Q: How does an antibody grip a surface crowded with carboxylates, which are costly to pull out of water? That is the problem posed by a site on the retrovirus-related Pol polyprotein from transposon TNT 1-94, from Mesangiospermae.

The target sequence is: MTTKFEIQKFDRTNSFTLWQVKMRAVLTQQGLQKALLGKEKMPDSLTAEQKEEIDDKALTAIQLCLSDEVLREVLDEKTAAGLWLKLESLYMTKSLTNKLYLKQGLFILRMAEGTSM

The starting antibody Fv is: VH: EVQLQESGPSLVKPSQTLSLTCSVTGDLVSRNSWSWIRKFPGNKLEYMGYIGASGRTFYHPSLKSRISITRDTSKNQYYLQLNSVTTEDTATYYCASNSYDVWGAGTTVTVSS VL: DIVLTQSPATLSVTPGDSVSLSCRASQSIKEHLHWYQQKSHESPRLLIKYAKDRLSGIPSRFSGSGSGTDFTLSINSVETEDFGMYFCQQLETLPTTFGGGTKLEIK

Backbone model:
Amino acid sequence: MTTKFEIQKFDRTNSFTLWQVKMRAVLTQQGLQKALLGKEKMPDSLTAEQKEEIDDKALTAIQLCLSDEVLREVLDEKTAAGLWLKLESLYMTKSLTNKLYLKQGLFILRMAEGTSM
Amino acid sequence: EVQLQESGPSLVKPSQTLSLTCSVTGDLVSRNSWSWIRKFPGNKLEYMGYIGASGRTFYHPSLKSRISITRDTSKNQYYLQLNSVTTEDTATYYCASNSYDVWGAGTTVTVSS
Amino acid sequence: DIVLTQSPATLSVTPGDSVSLSCRASQSIKEHLHWYQQKSHESPRLLIKYAKDRLSGIPSRFSGSGSGTDFTLSINSVETEDFGMYFCQQLETLPTTFGGGTKLEIK
């Protein structure tokens, strides 16, 4: 019987970097972490069907740890490695920080306009 | 213990669709990968494909245009559809677990006019 | 596809004989090979997985050896219940493939 570890879903309100660390830990506890390398980089000791099963289980495990809103943005990813890279491209801190910075700048501009009136 | 049982027609006419059911007991169809294999007259075994835990499938390239493997998790069954059959599809069809340690008893399907 | 060639096609033996069945792969499959027994009107029965690992409940007279391209299933002191077909299967690449089989029959 495999003990299932639960982590908080990633939903854009929590840290992607911390979520990523916890998600990798869950995958490692289940022996699925090699899927993040891509099937072509998995060890040669694995059979073709073992590689497919590891990828399939990792993909679904990652999907279950995403909010519905995040999952919809990456639903077309068909491999665990592809999903992992897509999430990094969308949510790695620099991209989110840039969006928050732009919104903060717009808010400051609105306050300045209100003040002059 | 895991048990597999095939069901479906024993006779199918050429050009029709062959539809088979594998009923799984002792495990959940949603938890593992499950395969279809067939044995032709003359004892030649051919792997046809599988359906994985997520519903993802793999099909033998020679069958890819005609084959579909699906499942119903509420009935704990998975299915084989083979379109546009010919007499060359006459075989005994087996379902099997992904470790190949459990096989169904097999169902013989004859394709004939 | 990886081709598996089994030889001989037929082995005729007397109970008590020891036999070796060959499976040769068209390219290296490491140790990713299974051996099956199939008797008349039965489904395949997995005997040996990963070239050498006998399944629980399989008699110790069955053993597997080999790696790479050349594999052997050995049966020490064949019993009457052992007659039937024997197949090898490679699991190194998809699609997984089977050998053409060796028929073990009574002399």

A: The site is mainly a helix bearing target E49, E52, E53, D55 and D56, preceded by a loop from D44 to T47. All structures and binding outcomes here come from computation, not measurement. Binder residues are marked VH or VL, and numbering runs sequentially along each chain, not by an antibody scheme.

Q: What does VH S54->R do in CDR-H2?

A: The serine hydrogen-bonds to target D56 through both backbone and side chain. With arginine, the design is predicted to bind far better, and it becomes the running best.

VH R54 forms salt bridges with target E53 and D56, hydrogen-bonds to the E53 backbone and lies against K57. Nearby, VH Y50 gains a hydrogen bond to target E53, and the VH A53 backbone switches its bond from target D56 to E53. A long, positive side chain probably suits this spot because it spans acids a helical turn apart.

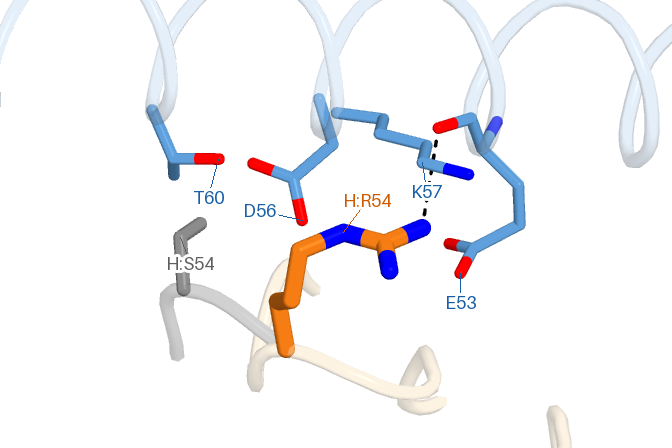
VH S54->R beside target E53, D56, K57 and T60, with the old side chain gray, the new one orange and target residues blue. These views use one predicted model apiece and draw its polar contacts as dashes; the text goes by what most predictions agree on, which may be fewer bonds.

Q: And next door, VH A53->V?

A: The alanine uses its backbone to hydrogen-bond to target E53. This variant is far inferior by the score, so alanine stays. Valine keeps that bond, and the contacts do not explain the drop. A branched side chain may be hard to accommodate in this loop.

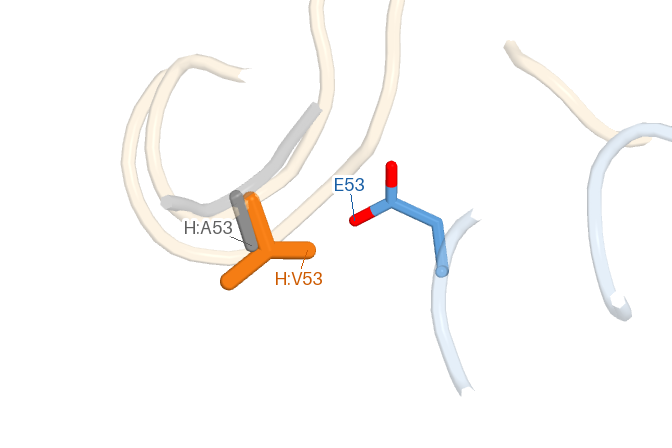
VH A53->V shown with target E53.

Q: What about VH N98->G in CDR-H3?

A: In the running best, the asparagine only grazes target E49. The predicted effect is positive, and the mutation is carried forward. Glycine is just as marginal a contact, but VL L94 now rests against target E49. Removing the side chain may let the surrounding loops settle against the helix, which would be an indirect benefit.

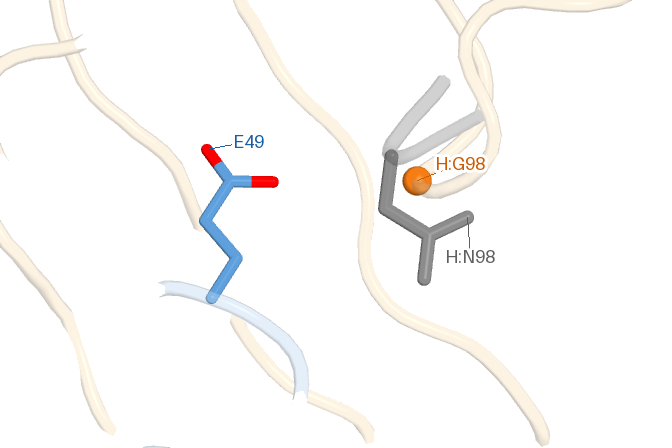
VH N98->G near target E49.

Q: How does VL I29->V fare in CDR-L1?

A: The isoleucine has no consistent contact with the target. Predicted binding is about the same, and the running best stands. Valine also stays out of the interface, although VL H32 picks up a hydrogen bond to the target S45 backbone and contact with T47. Those additions bring no evident advantage.

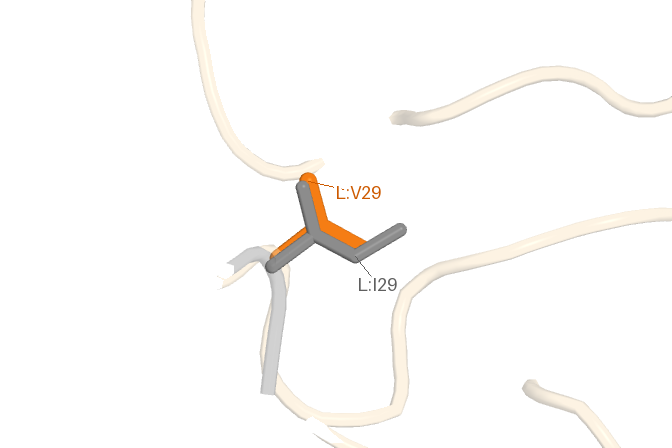
VL I29->V, with no target residue near enough to draw.

Q: What happens with VL K30->R?

A: The lysine lies against target D44 and forms a salt bridge with it, while sitting near the like charge of target K51. The variant is level by the score and is not kept. Arginine reproduces all of this, and VL H32 gains a bond to the target S45 backbone. The two cations seem to strike a similar balance of attraction and repulsion.

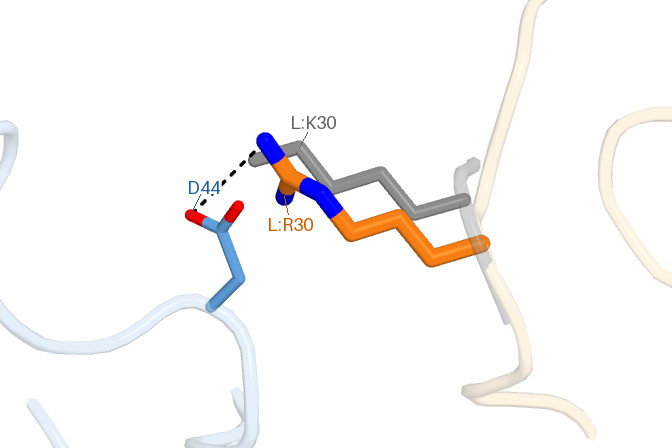
VL K30->R beside target D44.

Q: What does the model make of VH A53->L?

A: Alanine's contact is still its backbone hydrogen bond to target E53. The modelled interface deteriorates sharply, and leucine is dropped. The bond survives, but packing is lost between VH S33 and target E53 and between VH Y50 and target E49, while VL H32 gains contacts with target S45 and T47. Taken with valine, this suggests that the position has little room for anything larger than a methyl group.

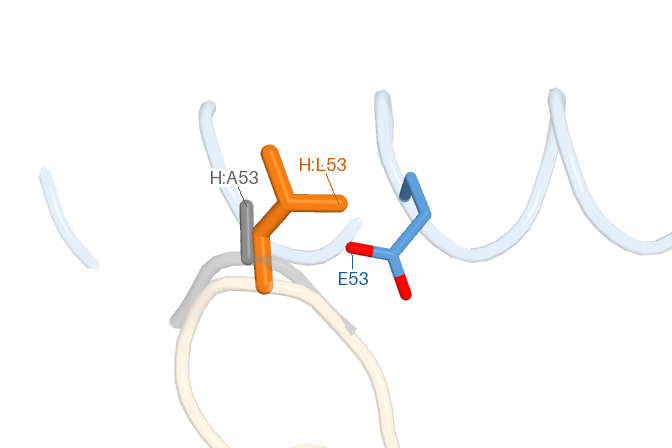
VH A53->L shown with target E53.

Q: And VL H32->L, in CDR-L1?

A: In the running best, the histidine hydrogen-bonds to the backbone of target D44. The variant is more likely to bind, by the model, and takes over as the running best. Leucine gives up that bond and nestles against target L46 and T47. Nonpolar contact plausibly serves this loop better than a hydrogen bond that must compete with water.

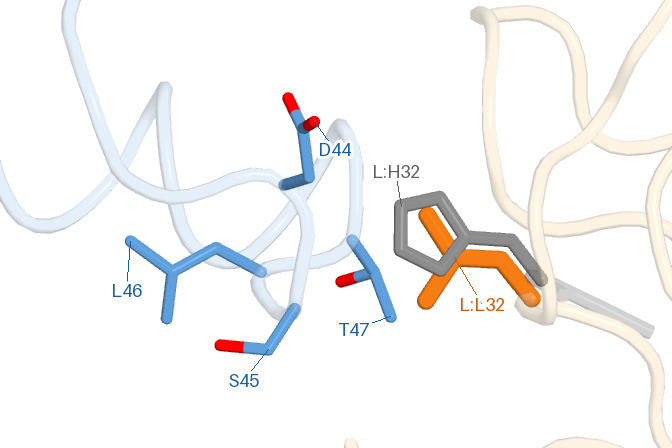
VL H32->L alongside target D44, S45, L46 and T47.

Q: What comes of VH G52->A in CDR-H2?

A: The glycine makes only glancing contact with target E53. The predicted effect is strongly negative, so glycine remains. Alanine has no lasting target contact of its own, and target E53 loses its packing with VH S33 and VH Y50, along with its hydrogen bond to that tyrosine. Even a methyl group may crowd these neighbours or alter a backbone shape that glycine permits.

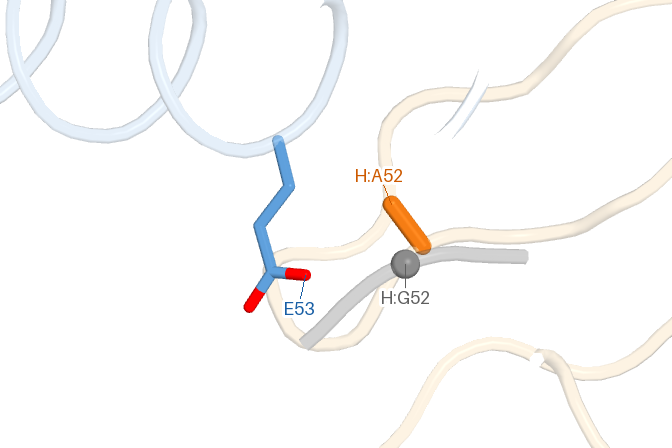
VH G52->A near target E53.

Q: How about VH S35->D in CDR-H1?

A: The serine just brushes target E49. By the model, this variant is far less likely to bind, and it is set aside. Its placement on the target is too uncertain for new contacts to be described. One reasonable inference is that an added carboxylate repels target E49.

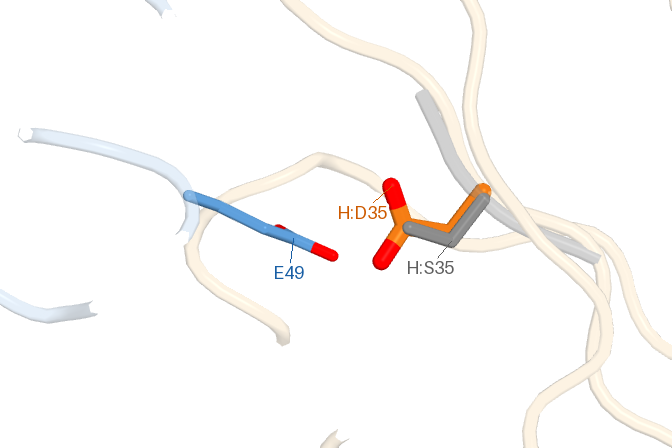
VH S35->D near target E49, with the variant overlaid on the earlier design's pose.

Q: What does VH G52->N do?

A: The glycine, as before, is at the edge of contact with target E53. The variant is predicted to bind worse and is not adopted. Asparagine adds a hydrogen bond to target D56, but the bonds from VH Y47 to target E49 and from VH Y50 to target E53 disappear, as does VH S33 packing. Both replacements for this glycine disturb the neighbours, and the new bond may be why asparagine costs less than alanine.

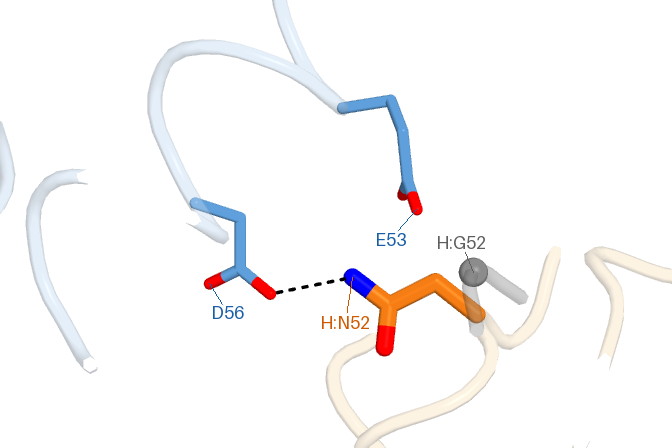
VH G52->N with target E53 and D56.

Q: What if VH R54->S restores the starting residue?

A: The arginine pairs with target E53 and D56, bonds to the E53 backbone and leans on K57. The reversion is far inferior by the score, so arginine is retained. Serine offers only a hydrogen bond to target D56, and VL Y50 loses its packing against target T47. This supports the idea that arginine's reach and charge still matter alongside the later mutations.

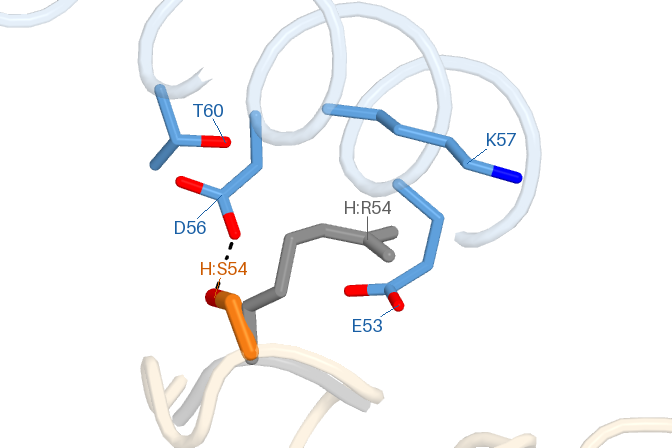
VH R54->S beside target E53, D56, K57 and T60.

Q: And VL T93->V in CDR-L3?

A: The threonine scarcely meets target A48. The predicted effect is neutral, leaving the running best as it is. Valine has a similar shape and the same faint contact, so the hydroxyl probably contributes little.

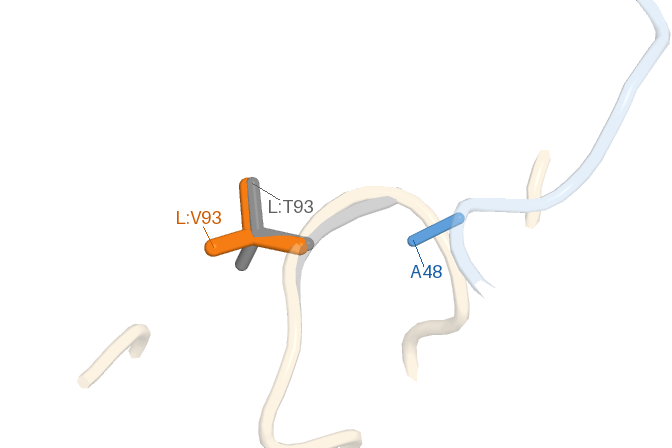
VL T93->V near target A48.

Q: How does VH S35->T turn out?

A: The serine sits just within reach of target E49. The modelled interface is essentially unchanged, and serine stays. Threonine touches that glutamate just as lightly. A little extra bulk seems tolerable, which points toward charge as the trouble with aspartate.

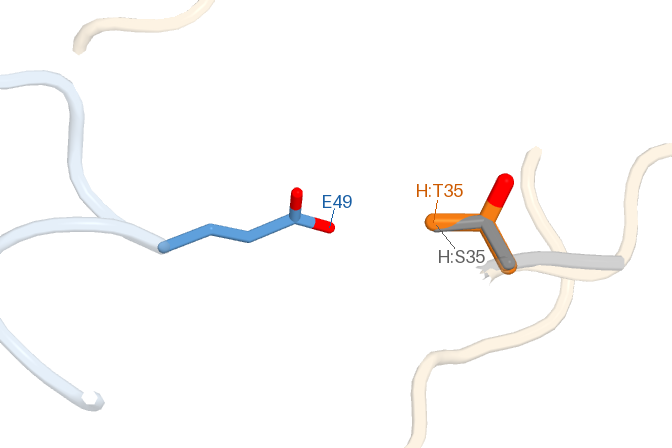
VH S35->T shown with target E49.

Q: What about VH Y100->R in CDR-H3?

A: The tyrosine lies against target E49 and hydrogen-bonds to it. The variant is predicted to bind about equally well and is not carried forward. Arginine replaces those contacts with a salt bridge, while VL L94 loses its packing against target E49. The charge pair may simply offset what is lost, so an added cation is no automatic gain on this acidic surface.

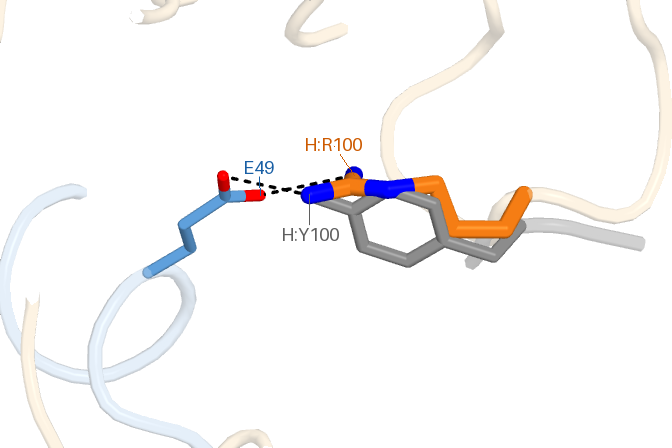
VH Y100->R beside target E49.

Q: What happens with VH R56->I in CDR-H2?

A: This arginine forms salt bridges with target E52, D55 and D56, packs against both aspartates and hydrogen-bonds to the backbones of target E52 and K78, though it is near the positive target K39. The modelled interface deteriorates greatly, and arginine is kept.

Isoleucine merely rests against target E52 and D56. Target E53 also loses its salt bridge with VH R54 and its packing with VH Y50. A hydrocarbon probably covers these acids without compensating their charge.

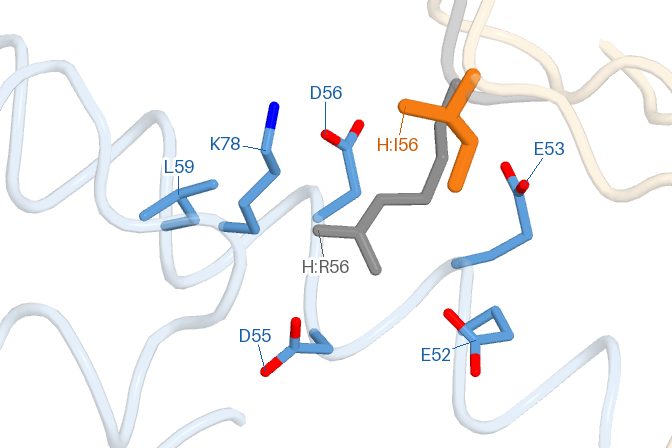
VH R56->I among target E52, E53, D55, D56, L59 and K78.

Q: Which design is best overall?

A: It combines VH S54->R, VH N98->G and VL H32->L. It is predicted to bind far better than the start, and its interface is modelled with confidence.

Its sequence is: VH: EVQLQESGPSLVKPSQTLSLTCSVTGDLVSRNSWSWIRKFPGNKLEYMGYIGARGRTFYHPSLKSRISITRDTSKNQYYLQLNSVTTEDTATYYCASGSYDVWGAGTTVTVSS VL: DIVLTQSPATLSVTPGDSVSLSCRASQSIKELLHWYQQKSHESPRLLIKYAKDRLSGIPSRFSGSGSGTDFTLSINSVETEDFGMYFCQQLETLPTTFGGGTKLEIK

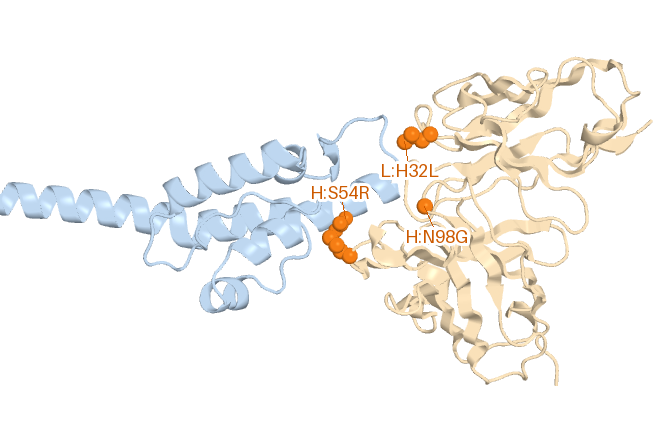
The whole final complex, with the target pale blue, the binder pale orange and the changes VH S54->R, VH N98->G and VL H32->L as orange spheres.

Q: What, then, does this target want from a binder?

A: The predictions favor long, positive side chains at VH 54 and VH 56, where arginines together engage target E52, E53, D55 and D56. Beside them, they favor the small VH G52 and VH A53, with glycine also preferred to asparagine at VH 98. Tyrosines supply hydrogen bonds to the helix, VH Y50 to target E53 and VH Y47 and VH Y100 to target E49, although arginine does about as well at VH 100.

Around target L46, T47 and A48, the predictions favor nonpolar packing, with leucine at VL 32. VL Y50, VL L91 and VL L94 also cover this stretch, though no variant tests them.

The predictions argue against larger side chains at VH 52 and VH 53, an acid at VH 35, and trading either CDR-H2 arginine for a short or nonpolar residue.